User: The target is an HMA domain-containing protein from Dyella. Its binding site spans a helical face, neighboring strands and loops.

Target sequence: MRLYTRVLIAAKPETYSQAETDELRSTIASAPGIEEIASVSKHFKGGYDVVVQLTEDSVESFLGFLWKAGYRSAI

Starting 82-residue minibinder: QEVEELISSLKLIAEDDVVEVYRFKFKNETMYLNVITDPDDPDDVDVEIYNPRKPNSVKTYKYKKFDESQIKDIFKKFLEEQ

Co-folded model of the target and the binder:
Amino acid sequence: MRLYTRVLIAAKPETYSQAETDELRSTIASAPGIEEIASVSKHFKGGYDVVVQLTEDSVESFLGFLWKAGYRSAI
Amino acid sequence: QEVEELISSLKLIAEDDVVEVYRFKFKNETMYLNVITDPDDPDDVDVEIYNPRKPNSVKTYKYKKFDESQIKDIFKKFLEEQ
Repeated sequence: MRLYTRVLIAAKPETYSQAETDELRSTIASAPGIEEIASVSKHFKGGYDVVVQLTEDSVESFLGFLWKAGYRSAI
Repeated sequence: QEVEELISSLKLIAEDDVVEVYRFKFKNETMYLNVITDPDDPDDVDVEIYNPRKPNSVKTYKYKKFDESQIKDIFKKFLEEQ
């Protein structure tokens, strides 16, 4: 089943620059199972809230991909 | 569904010093419990319960000293809110 879901990126960027945000978007776009990045926004504790479209059975493999890429993250 | 059933389904799937991600089952749906520690204030912990099918439904429980034994109380509050 396809769904839009929030993923929290807890890794704090240094400046929230366009370059840092573009790198995050590029990493997410390369993950298997990601069909769309709907939004990337600041999280109040210093990371990112990301909304993506993927299949429900891809949620945990996406989390594993983010952790392997160096992004400390949560569903 | 009883608190003990939620606890018995709880499985840690990712962990470091800032984020712990748990999976659990509620009414045959997979849900997540996230323990998020502020790295600048380790006593400041947010615990989230999240259903990926309902992206705007995250419930957040805030703690100034979090202890794992409090997960039972979090599930009790979660069930009361359902």

How do the two meet?

Model: The binder lays its strands and loops across a mix of hydrophobic and charged target side chains. All structures and binding effects here are computed, not measured.

User: The first candidate swaps the binder's Asp16 for valine. What does Asp16Val do?

Model: Asp16, in the first strand, rests against target Trp67 and forms a salt bridge with target Arg72. Predicted affinity decreases sharply from the start, and no reliable binding mode emerges. Valine cannot pair with arginine's charge, which probably contributes.

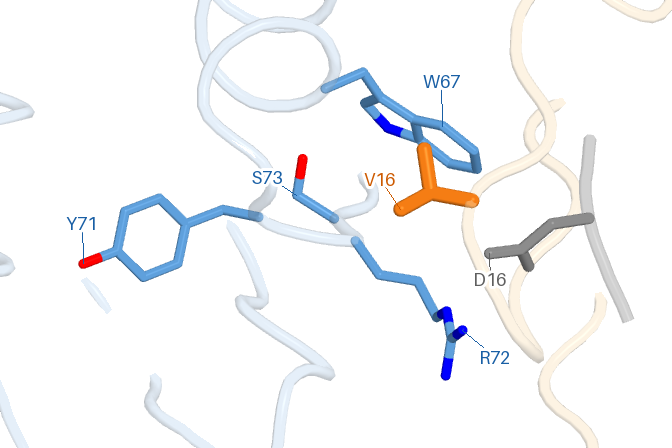
Asp16Val overlaid on the earlier pose, with the old side chain gray, the new one orange and target residues, including Trp67 and Arg72, blue. Throughout, dashed lines are the polar contacts of just the one model drawn; some don't hold up in repeat predictions, and the text doesn't count them.

User: What about Pro55Leu?

Model: This loop proline only grazes target Tyr4. The candidate outperforms the start in silico and becomes the running best. Leucine reaches target Thr5, Arg6 and Val51, and that added packing apparently outweighs a lost contact between binder Val18 and target Arg72.

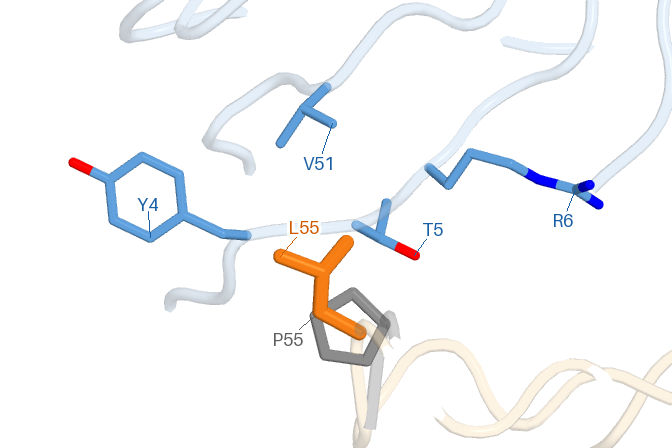
Pro55Leu beside target Tyr4, Thr5, Arg6 and Val51.

User: And Asn34Trp?

Model: Asn34, in the third strand, touches target Ala74 and hydrogen-bonds to the backbone of target Ile75. The swap underperforms the running best by a wide margin in silico, leaving the binder's placement uncertain. Tryptophan is probably too bulky here and unable to reproduce that bond.

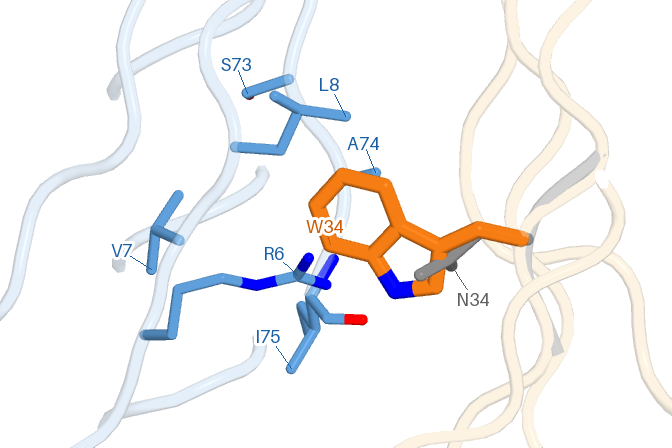
Asn34Trp overlaid on the earlier pose, near target Leu8, Ala74 and Ile75.

User: How do Ala14Val, Val19Thr and Tyr32Gln fare together?

Model: All sit in strands. Binder Ala14 and Val19 contact target Trp67, while binder Tyr32 lies against target Val59, Glu60 and Ile75, hydrogen-bonding to the glutamate. Predicted affinity decreases greatly, with no dependable pose. Losing the aromatic ring or adding polarity beside the tryptophan could hurt, but no single swap can be blamed.

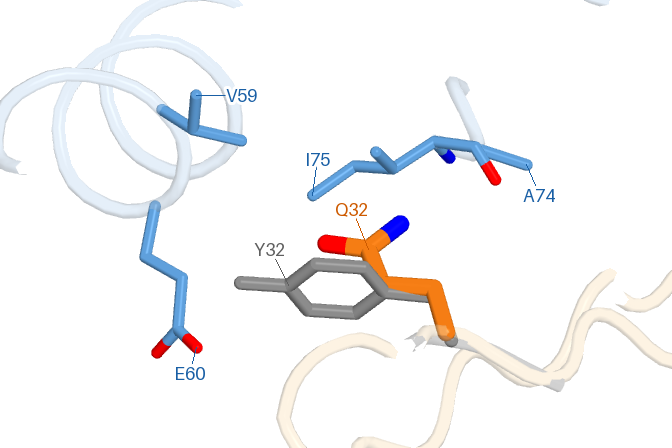
Tyr32Gln overlaid on the earlier pose, near target Val59, Glu60 and Ile75.

User: What happens with Val21Ala?

Model: Val21, in the second strand, nestles against target Leu63 and Ala74. The candidate underperforms heavily in silico. Alanine hardly reaches that leucine, suggesting it underfills a hydrophobic patch. Binder Asp46 also loses its salt bridge to target Lys45.

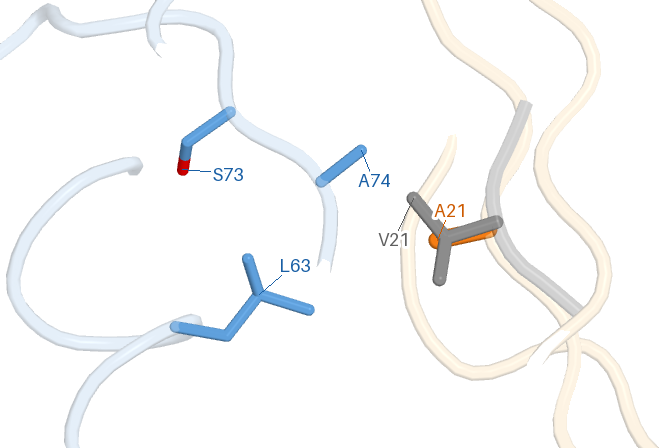
Val21Ala beside target Leu63 and Ala74.

User: And Asp40Glu?

Model: In the running best, this loop aspartate has no stable target partner. Predicted affinity is essentially unchanged, and the swap is not kept. Glutamate preserves the charge and merely brushes target Pro13, so it seems to add little.

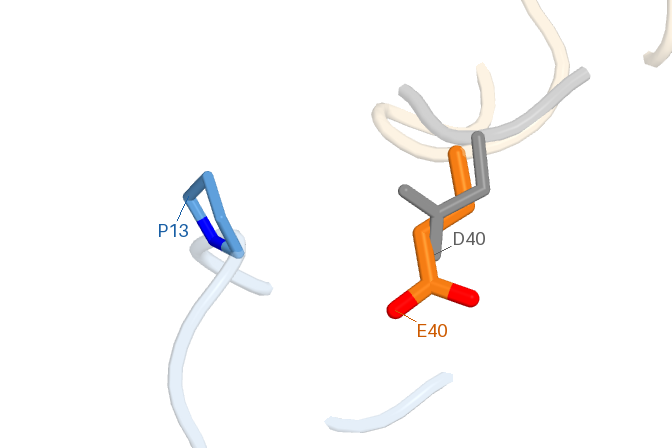
Asp40Glu near target Pro13.

User: What about Ile13Thr, Ala14Pro and Arg23Ile?

Model: On the binder's first two strands, Ile13 touches target Glu60 and Leu63, Ala14 touches target Trp67, and Arg23 forms a salt bridge with target Glu60. Predicted affinity decreases steeply. The binder shifts, none of the new residues holds a steady contact, and binder Asp16 and Val19 leave target Trp67. Strand distortion by proline, reduced hydrophobicity and the missing charge may all contribute.

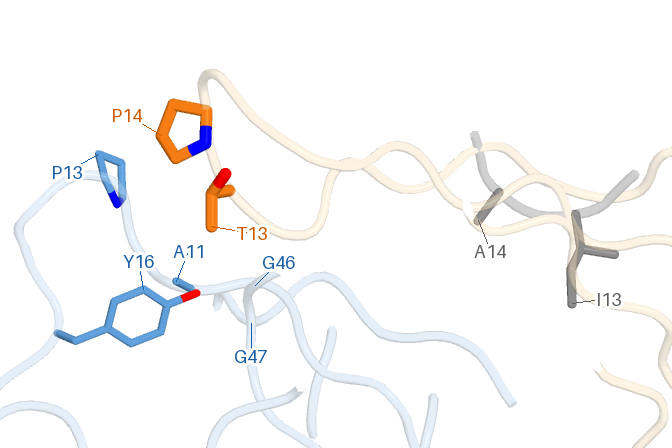
Ile13Thr and Ala14Pro, with the old binder overlaid on the new pose, near target Ala11, Pro13 and Tyr16.

User: How does Asp44Pro compare?

Model: Asp44, in the fourth strand, pairs with target Lys45. The candidate roughly matches the running best in silico and is not carried forward. Proline makes no lasting contact, but binder Asp41 picks up a salt bridge to the same lysine, which plausibly compensates.

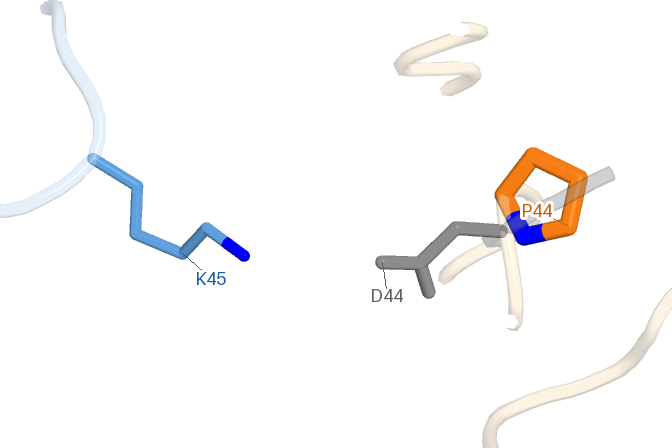
Asp44Pro near target Lys45.

User: And Val18Leu, Asp40Glu and Leu55Trp together?

Model: Of these binder loop residues, only Leu55 steadily engages the target, at Thr5, Arg6 and Val51. There is a large decrease in predicted affinity. Tryptophan trades target Arg6 for Tyr4, while the other two positions stay unengaged. Since Asp40Glu alone is neutral, a poorly fitting tryptophan is a reasonable suspect, though Val18Leu is not excluded.

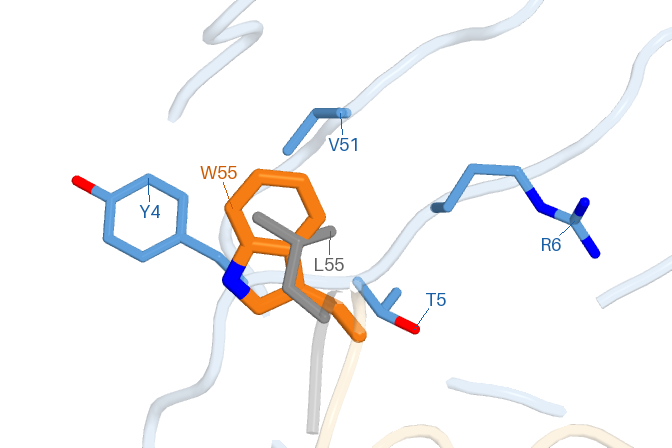
Leu55Trp beside target Tyr4, Thr5, Arg6 and Val51.

User: What does Arg53Val do?

Model: This loop arginine touches target Met1 and forms a salt bridge with target Glu56. The candidate underperforms in silico. Valine contacts target Leu3 and Glu56, but nonpolar packing apparently cannot replace the charge pair.

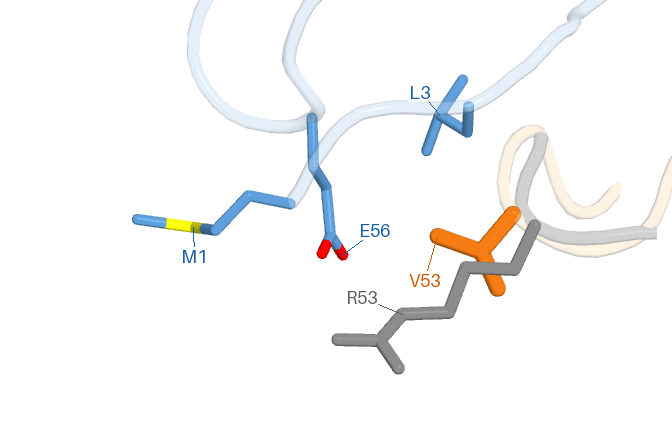
Arg53Val beside target Met1, Leu3 and Glu56.

User: What about Asp16Asn, Asn34Val and Val45Glu?

Model: Binder Asp16 engages target Trp67 and Arg72, binder Asn34 bonds to the backbone of target Ile75, and binder Val45, in the fourth strand, has no regular partner. Predicted affinity decreases sharply, and no trustworthy pose remains. Removing both a charge and a side-chain hydrogen bond is a likely cause, although the swaps' effects cannot be separated.

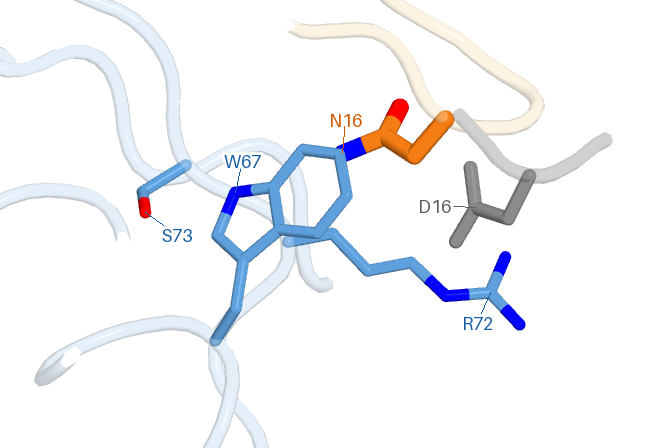
Asp16Asn near target Trp67, Arg72 and Ser73.

User: And Ala14Asp?

Model: Binder Ala14 sits against target Trp67. This swap underperforms in silico. Aspartate keeps that contact, and binder Val18 regains target Arg72, so the contacts do not explain the result. Perhaps a short, charged side chain with little preference for strands suits this spot poorly.

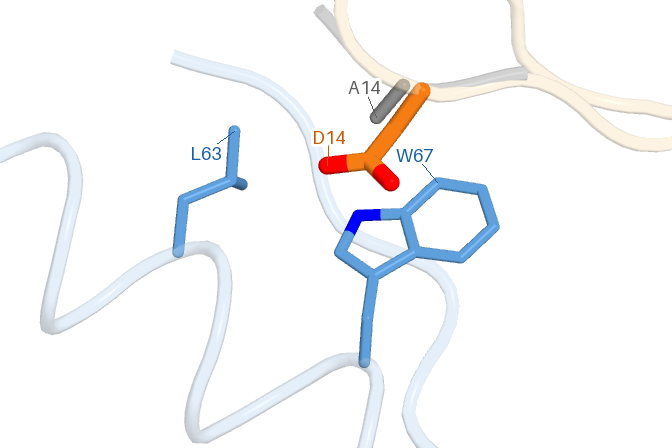
Ala14Asp beside target Leu63 and Trp67.

User: How does Ile13Pro fare?

Model: Binder Ile13 leans on target Glu60 and Leu63. Predicted affinity decreases greatly. Proline holds neither contact, binder Asp16 and Val19 lose target Trp67, and binder Arg23 stops packing against target Glu60. Proline lacks a backbone amide hydrogen, so it may distort the first strand and displace its neighbors.

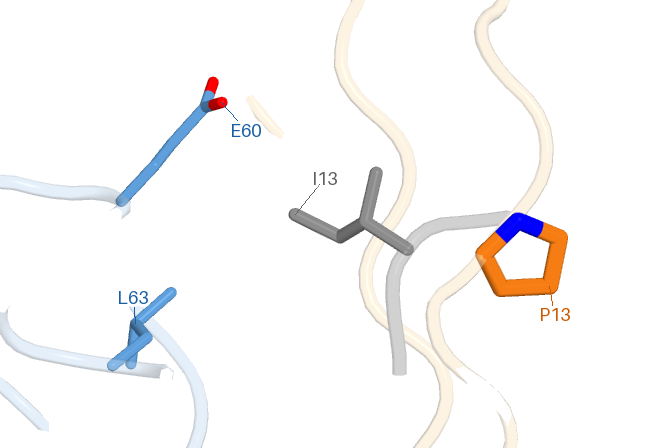
Ile13Pro near target Glu60 and Leu63.

User: What happens with Leu55Phe?

Model: Binder Leu55 lies against target Thr5, Arg6 and Val51. The candidate underperforms in silico. Like tryptophan, phenylalanine keeps the threonine and valine contacts but loses the arginine, suggesting that branched leucine fits this surface better than a flat ring.

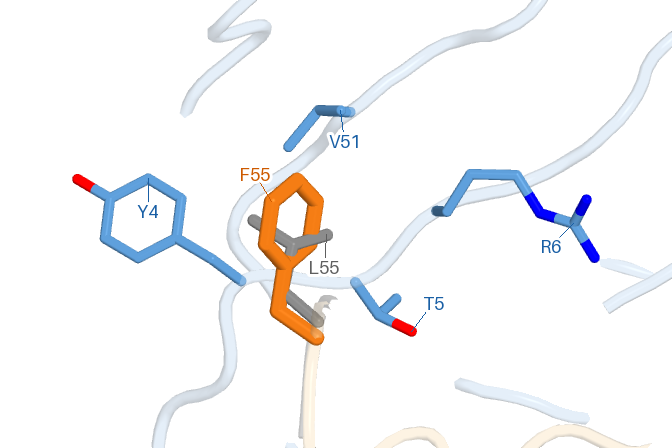
Leu55Phe beside target Thr5, Arg6 and Val51.

User: And Ile13Leu, Glu15Ser and Asp17Pro?

Model: Binder Ile13 contacts target Glu60 and Leu63, binder Glu15 skims target Trp67, and binder Asp17, in the following loop, has no steady partner. Predicted affinity increases, and all three swaps join the running best.

Leucine keeps only target Glu60, serine still skims the tryptophan, and proline stays unengaged. Elsewhere, binder Val19 gains target Arg72 and binder Pro39 gains target Ala11. A stiffer loop or a subtly reseated strand could be responsible, but no swap can be credited alone.

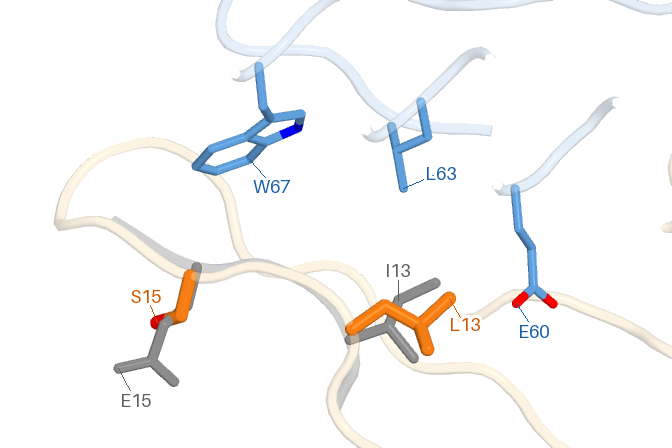
Ile13Leu and Glu15Ser near target Glu60, Leu63 and Trp67.

User: What about Ala14Glu, Val18Tyr and Val58Leu?

Model: Binder Ala14 contacts target Trp67. In the binder's loops, Val18 lightly touches target Ala10 and Ala11, and Val58 grazes target Arg6. Predicted affinity holds about level, so the running best stays.

Glutamate reaches target Leu63 and Trp67, tyrosine brushes target Arg72, and the new leucine settles against target Arg6. Binder Leu13 also gains target Leu63. The extra packing may be offset by placing a charge beside hydrophobic residues.

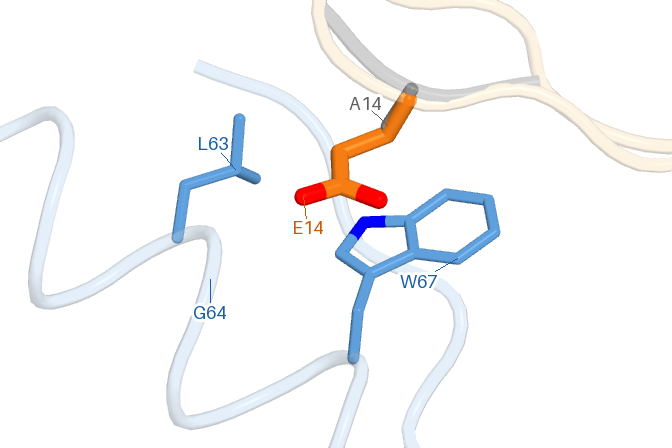
Ala14Glu beside target Leu63, Gly64 and Trp67.

User: Which design is best overall?

Model: The one carrying Ile13Leu, Glu15Ser, Asp17Pro and Pro55Leu. It far outperforms the start in silico, and its interface is predicted with confidence.

Final sequence: QEVEELISSLKLLASDPVVEVYRFKFKNETMYLNVITDPDDPDDVDVEIYNPRKLNSVKTYKYKKFDESQIKDIFKKFLEEQ

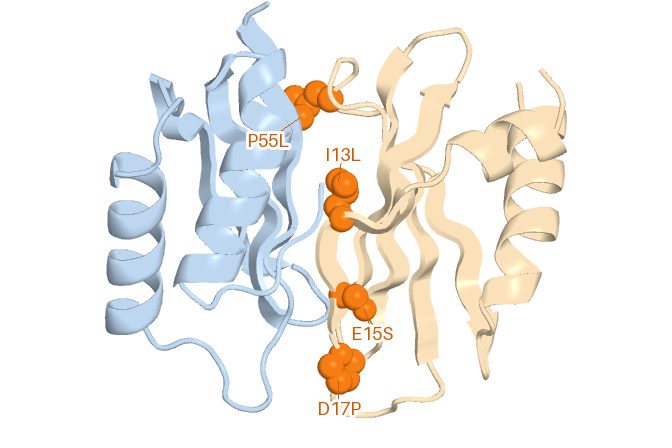
The final complex, with the target pale blue, the binder pale orange and side chains that differ from the start as orange spheres.

User: So what does this target want from a binder?

Model: The predictions favor hydrophobic cover along the target helix bearing Leu63 and Trp67. The binder supplies it with leucine or isoleucine at 13, Ala14, Val19, Val21 and the ring of Tyr32. Against the target's strands, they favor leucine at binder position 55.

They also favor matched polar partners: binder Asp16 with target Arg72, binder Arg53 with target Glu56, and binder Asn34 with the backbone of target Ile75. The modelled interface further pairs binder Arg23 with target Glu60, binder Glu48 and Tyr50 with target Arg6, and binder Asp46 with target Lys45, though no swap isolates these. Binder positions 40 and 44 appear more tolerant.

On the binder, the predictions argue against proline at 13, aspartate at 14, valine at 16 or 53, a smaller side chain at 21, great bulk at 34 and aromatic rings at 55.